# Antibody variants against a VVA1548 family CRISPR-associated protein

The target is a CRISPR-associated protein of the VVA1548 family, from Gammaproteobacteria.

Target sequence: MTVYLVSRHQGAVEWMNHMGHQYDLHLTHLDSDNKLLAGDTVVGSLPINLVADLTERGVHYLHLSLYIPEHLRGIELSAEQLSQLYAKLEPYRVQRC

Starting antibody Fv, with heavy (HC) and light (LC) chains each numbered sequentially: VH: QVQLQESGPGLVKPSETLSLTCTVSGFSVSFNYLHWVRQAPGKGLEWLGVIKFAEITYYNTPFTSRLTISVDTSKNQFSLKLSSVTAADTAVYYCARLARNDRNHWGQGTLVTVSS VL: EIVLTQSPDFQSVTPKEKVTITCRASQSVDYRLHWYQQKPDQSPKLLIKHASESLSGIPSRFSGSGSGTDFTLTINSLEAEDAATYYCQQDYSTQLTFGQGTKLEIK

Predicted complex (target, then binder):
Amino acid sequence: MTVYLVSRHQGAVEWMNHMGHQYDLHLTHLDSDNKLLAGDTVVGSLPINLVADLTERGVHYLHLSLYIPEHLRGIELSAEQLSQLYAKLEPYRVQRC
Amino acid sequence: QVQLQESGPGLVKPSETLSLTCTVSGFSVSFNYLHWVRQAPGKGLEWLGVIKFAEITYYNTPFTSRLTISVDTSKNQFSLKLSSVTAADTAVYYCARLARNDRNHWGQGTLVTVSS
Amino acid sequence: EIVLTQSPDFQSVTPKEKVTITCRASQSVDYRLHWYQQKPDQSPKLLIKHASESLSGIPSRFSGSGSGTDFTLTINSLEAEDAATYYCQQDYSTQLTFGQGTKLEIK
């Protein structure tokens, strides 16, 4: 049972760390070589078709919505700035019709 | 400062329900995997179960009929109930976040004795 | 159920010796095997993750190796403070299991 944080944005890693939310491994991209098992969890902002694939495998998905204002992009954020970001985690299950 | 702390009765009568609460500070029970692990005196560690993200539970198979793990998000707590206890359930009970990094944290453990 | 069998159950060791503890899984757990240390009257502590990955704050004398079914924890140059019980643990399955433990004592 492994929690993968899948994001190319260092701000997502910093926010997860600051909030104390669990992840075990950080990946910049989810590819076919990643051996995901039933009971694993993916945290990220994936396309809906990939979320449907995760759901079918019994992998849990948390959608990360994180908005970094343009003037804060590309800089290292303070703990106060991280606390003020608009962000949320939401569980999703997705089925293909 | 991260802390997990077990609480509950240290003595439970046979056939009754063992009930423990883990109070969590420094992180939210809603976005973490939270485990119960026990250790009988002089014995090894035994995993009981996990609650993931305050909703999804997995129980160790021998305990499926007797074990309930639940969450109170308003108090940032999660709980263990083990029904129909016997002397074999005498153990130190730990709550833990079993993250695979520097956020691996355990409570100090609480001894529960099952005796008449 | 994935059974983890550790060897030895007990070992008396002299300081500065190299110590090897093995863990065999009843089926492949890939790299999803972790090592814990438990000192007397203390909670367990994570030593090694994902078979061989080190953790901040863990002395460099602790190392792990292996994959699949056969895993090893090595303590290079044992120190007196390393007297403890060591457990392997897998999370490959949704049924997490620990090995039975290996107790190290200082001679």

Every structure and binding outcome here is computed, so treat them as a model's plausible guesses rather than measurements.

## HC L98Y

HC L98, in CDR-H3, only grazes target Q22. With tyrosine in its place, the modelled interface deteriorates.

The backbone of HC Y98 hydrogen bonds to target Q22, and HC N101 settles against target Y23, but HC R103 loses its hydrogen bond to target N17. The bulkier ring may rearrange the loop at a net cost. The starting design remains the baseline.

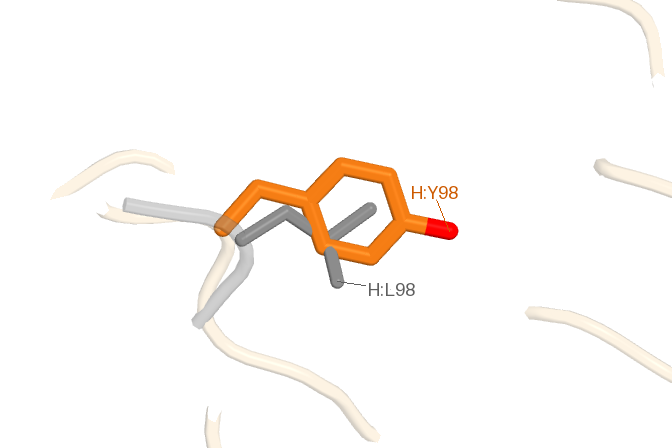
HC L98Y, with the old side chain in gray and the new in orange; target residues, blue in these close-ups, are too distant to appear here. Each close-up shows one of several predicted models, with close polar atoms joined by dashes; a bond that most other predictions lack is treated as absent in the text.

## HC F31N

In CDR-H1, HC F31 rests against target H21 and L89 and shares a backbone hydrogen bond with target Q22. Substituting asparagine makes a poorer predicted binder.

Asparagine keeps the backbone bond and adds a hydrogen bond to target H21, but no longer reaches L89. The polar contact seems a poor trade for the ring's broad nonpolar surface.

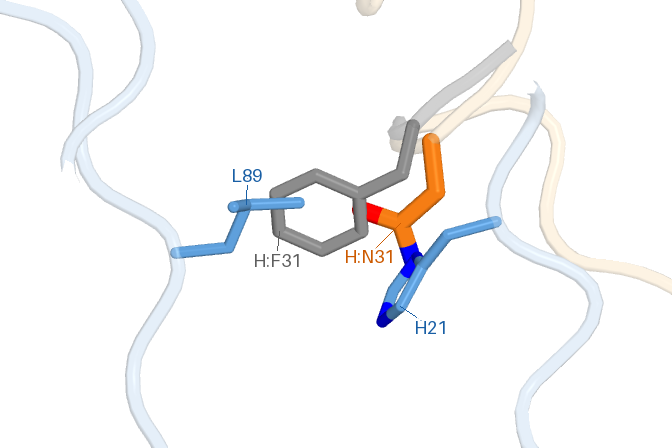
HC F31N beside target H21 and L89.

## HC F31Y

This variant adds a hydroxyl to the HC F31 ring that touches target H21 and L89. Predicted affinity is about the same, and the baseline keeps phenylalanine.

Tyrosine reproduces the original contacts, suggesting that the aromatic ring does the work and the hydroxyl adds little.

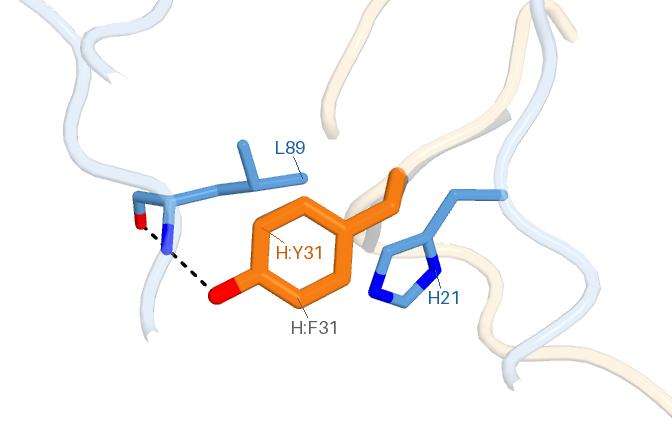
HC F31Y with target H21 and L89.

## HC F27P

HC F27, also in CDR-H1, makes only glancing contact with target G20. Proline is computed to be roughly neutral and is not carried forward.

It sits more snugly against target G20, while HC Y58 exchanges packing on target H60 for a hydrogen bond. A large aromatic side chain appears unnecessary at HC position 27.

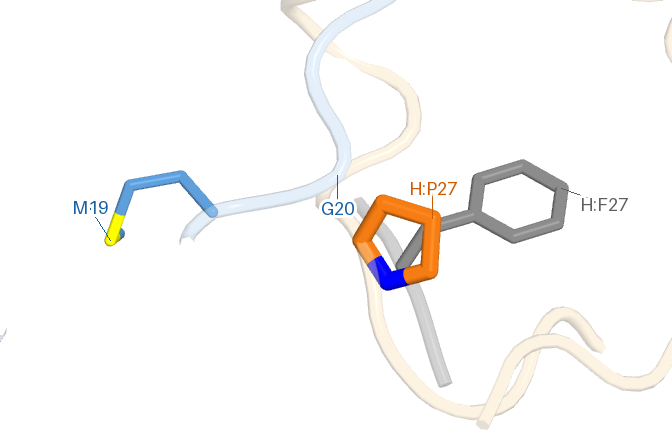
HC F27P near target M19 and G20.

## HC R103K

HC R103, in CDR-H3, hydrogen bonds to target N17. Changing it to lysine leaves the modelled interface about as good as before, so arginine stays.

Lysine makes the same bond, as might be expected of another long, positively charged donor.

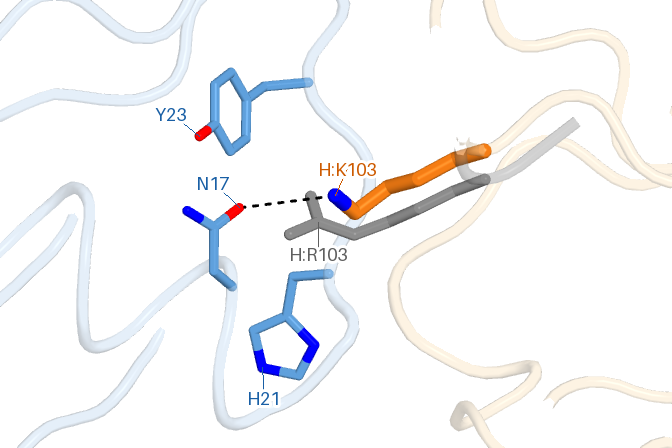
HC R103K with target N17, H21 and Y23.

## HC E55G

HC E55 lies in CDR-H2 and has no lasting contact with the target. When it becomes glycine, predicted affinity rises, and this variant becomes the baseline.

Glycine makes no stable contact either, but other residues do. HC F53 now reaches target H60 and P91, and HC F31 reaches target L62, although HC Y58 loses its packing on target H60. Glycine allows backbone angles that other residues resist, which may help the loop settle against the target's strands.

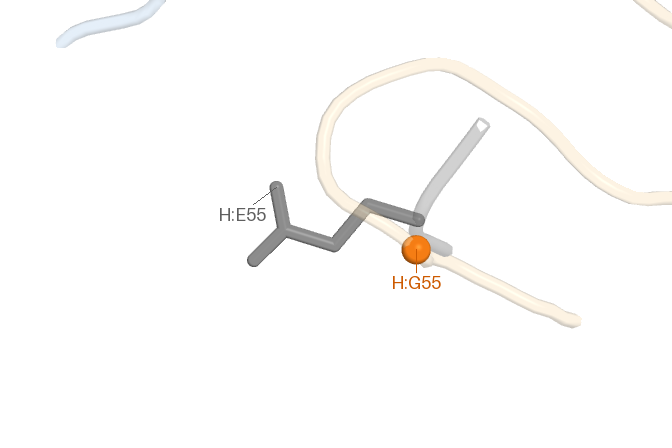
HC E55G, with no target residue near enough to draw.

## HC F31T

HC F31 now touches target H21, L62 and L89. A variant with threonine here underperforms in silico.

Like asparagine, threonine hydrogen bonds to target H21 and keeps the backbone link to Q22. It reaches neither leucine, and that lost hydrophobic contact is the likely cost.

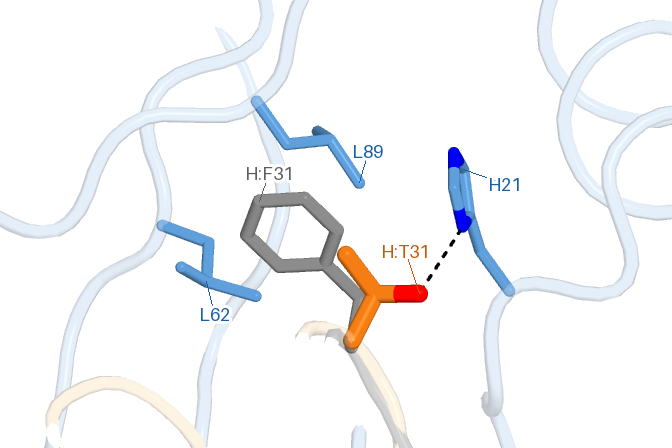
HC F31T alongside target H21, L62 and L89.

## HC R100G

In CDR-H3, HC R100 lies against target D24 and hydrogen bonds to it through its own backbone. Replacing it with glycine is computed to be unfavorable.

Glycine scarcely meets target D24, and the hydrogen bond disappears, as does the backbone link between HC F31 and target Q22. A side chain here probably helps hold the backbone in position.

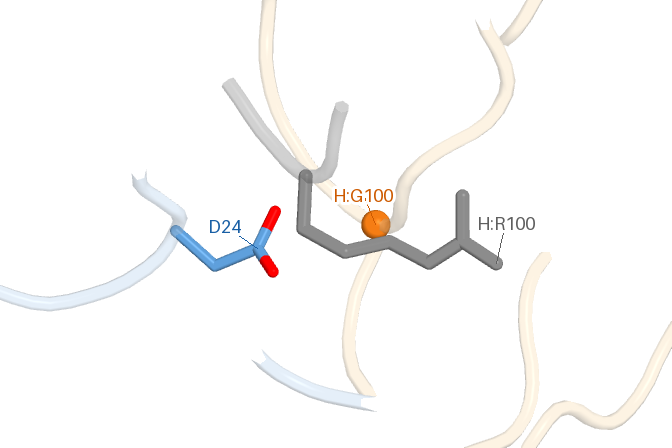
HC R100G next to target D24.

## HC F53H

HC F53, in CDR-H2, contacts target T41, H60, L62 and P91. With histidine, the modelled interface improves, and the substitution joins HC E55G in the baseline.

Histidine retains only the contact with target L62. Hydrogen bonds from HC Y33 to target T41 and from HC R97 to the target G20 backbone also vanish, so the contacts do not explain the gain. Perhaps a smaller, more polar ring suits this partly polar surface.

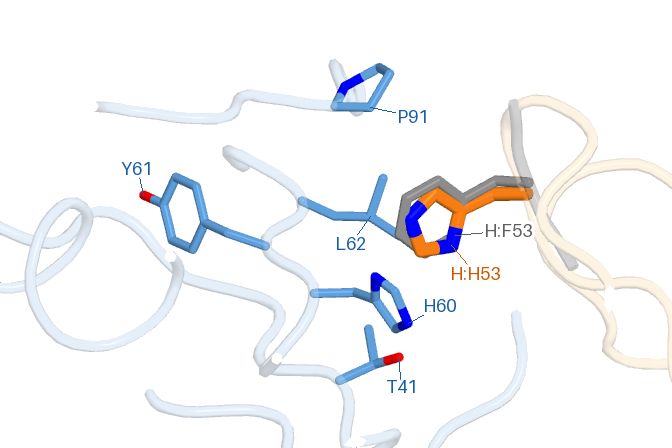
HC F53H among target T41, H60, Y61, L62 and P91.

## HC F31R

Here arginine replaces the HC F31 ring that lies against target H21, L62 and L89. Predicted affinity falls sharply.

Arginine preserves those contacts and even adds a hydrogen bond to the target L89 backbone, while HC Y58 loses touch with target G39. Reaching the leucines is evidently not enough. The likely problem is the cost of drawing a charged group out of water and into a hydrophobic patch.

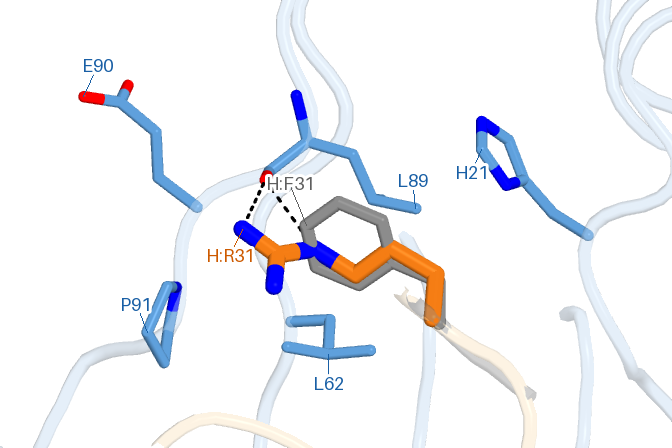
HC F31R with target H21, L62, L89, E90 and P91.

## HC I56H

HC I56, in CDR-H2, leans on target H60. The histidine variant is a poorer predicted binder.

The new ring still touches target H60, HC H53 joins it there, and HC R97 regains its bond to target G20. These contacts offer no clear reason for the decline, though nonpolar isoleucine may simply be a better packing partner.

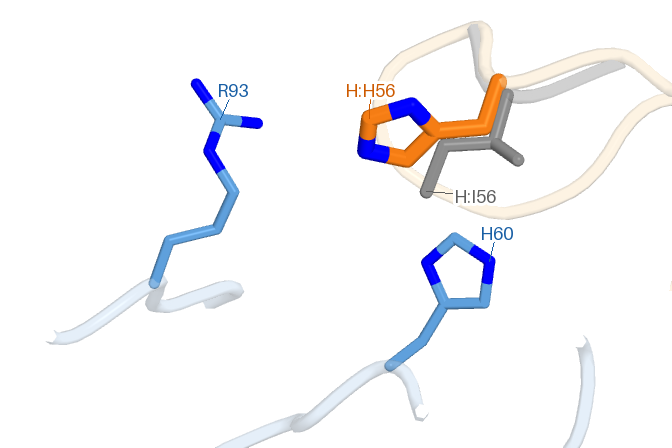
HC I56H near target H60 and R93.

## HC N32K

HC N32, in CDR-H1, hydrogen bonds to the backbone of target G20. Lysine at this position is computed to be strongly unfavorable.

It lies against target G20 and bonds to H21 instead, and the antibody shifts on the target. HC Y33 picks up target D24, while HC V50 leaves target M1 and HC K52 loses its bonds to target G39 and T41. Lysine is probably too long for a site so close to the target backbone.

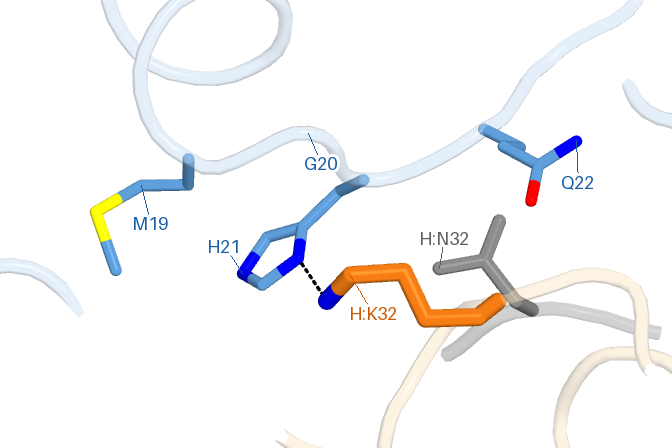
HC N32K beside target M19, G20, H21 and Q22.

## HC R100H

This substitution puts histidine at HC R100, which engages target D24 through packing and a backbone hydrogen bond. Predicted affinity hardly moves, and the baseline is unchanged.

Histidine keeps both interactions and also touches target T2. Together with the glycine result, this suggests that side-chain bulk matters more here than a full positive charge.

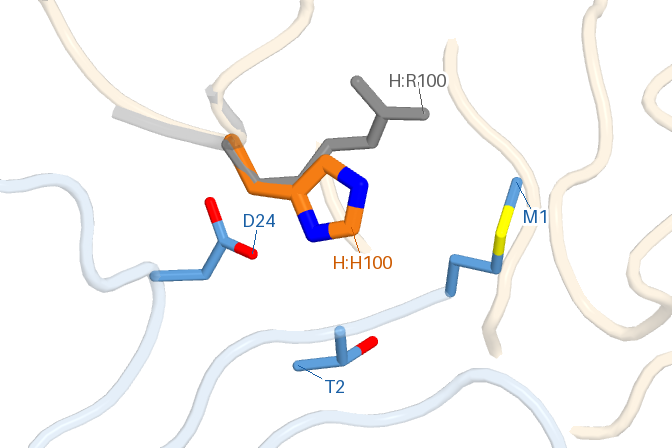
HC R100H with target M1, T2 and D24.

## HC R103S

In the current baseline, HC R103 rests on target N17 and hydrogen bonds to both N17 and the H21 backbone. Shortening it to serine makes the modelled interface deteriorate.

Serine has no persistent contact with the target. HC Y33 gains contact with target T41 and HC H53 with target H60, but these apparently cannot make up for such a small side chain.

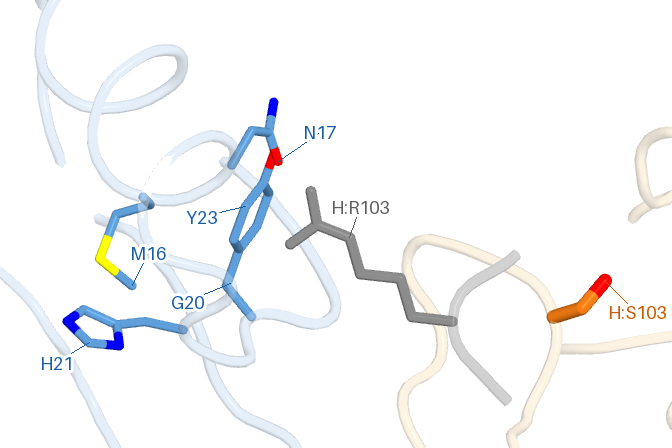
HC R103S near target M16, N17, G20, H21 and Y23.

## HC K52G

HC K52, in CDR-H2, hydrogen bonds to target T41 and the G39 backbone and lies against target H60. The glycine variant outperforms the baseline in silico and takes its place.

Glycine keeps none of those contacts. However, HC Y33 regains its packing on target M1 and its bond to T41, and HC R97 again bonds to the target G20 backbone, though LC T94 slips off target M1. Removing lysine may relieve crowding or avoid partly burying a charge.

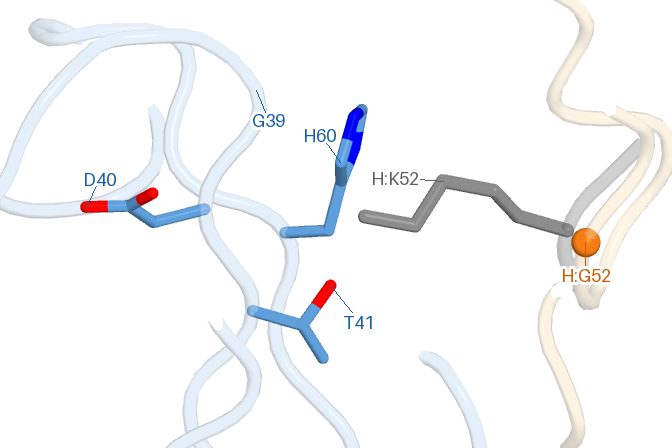
HC K52G with target G39, D40, T41 and H60.

## HC R103H

HC R103 still hydrogen bonds to target N17 and the H21 backbone. Histidine performs about equally in silico, so arginine is retained.

The ring only brushes target N17, which suggests that those hydrogen bonds are dispensable. Since lysine and histidine are tolerated and serine is not, size may matter more, although the contacts do not settle this.

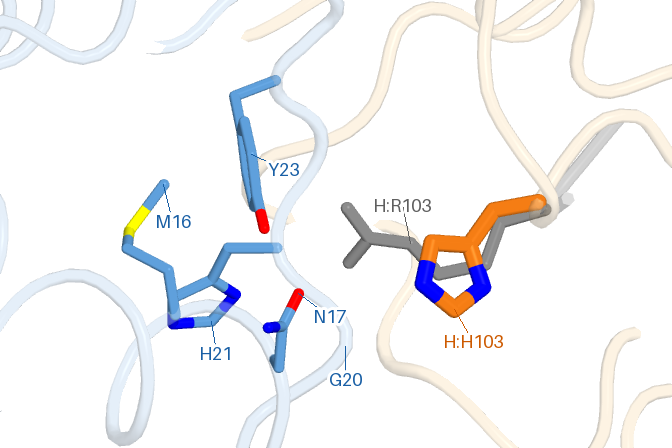
HC R103H alongside target M16, N17, G20, H21 and Y23.

## The combined design: HC E55G/F53H/K52G

The top-ranked variant carries HC E55G/F53H/K52G, all in CDR-H2. It is a far better predicted binder than the starting design, and its interface is modelled with confidence.

Final sequences: VH: QVQLQESGPGLVKPSETLSLTCTVSGFSVSFNYLHWVRQAPGKGLEWLGVIGHAGITYYNTPFTSRLTISVDTSKNQFSLKLSSVTAADTAVYYCARLARNDRNHWGQGTLVTVSS VL: EIVLTQSPDFQSVTPKEKVTITCRASQSVDYRLHWYQQKPDQSPKLLIKHASESLSGIPSRFSGSGSGTDFTLTINSLEAEDAATYYCQQDYSTQLTFGQGTKLEIK

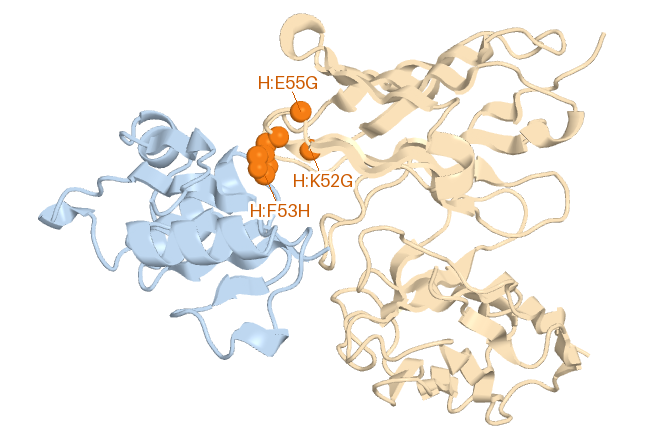
The whole final complex, with the target in pale blue, the antibody in pale orange and side chains that differ from the start as orange spheres.

## What this target wants from a binder

The predictions favor a close grip on the target loop from G20 to D24, much of it through backbone hydrogen bonds. HC F31, N32 and Y33 supply part of that grip, and HC R97, R100, N101 and R103 add to it. Target M1 nestles against HC Y33, V50 and Y58 and LC L96, while LC R32 forms a salt bridge with target D40, though no variant tests these residues directly.

Among the tested positions, the predictions favor an aromatic ring at HC 31 for target L62 and L89, a compact asparagine at HC 32, and isoleucine over histidine at HC 56. HC 100 and 103 appear to need a sizeable side chain, though not necessarily arginine. CDR-H2 fares best with glycine at HC 52 and 55 and histidine at HC 53, even at the expense of direct contacts.

The choices predicted to be most damaging are arginine at HC 31 and lysine at HC 32. The predictions also argue against small polar residues at HC 31, tyrosine at HC 98, glycine at HC 100 and serine at HC 103.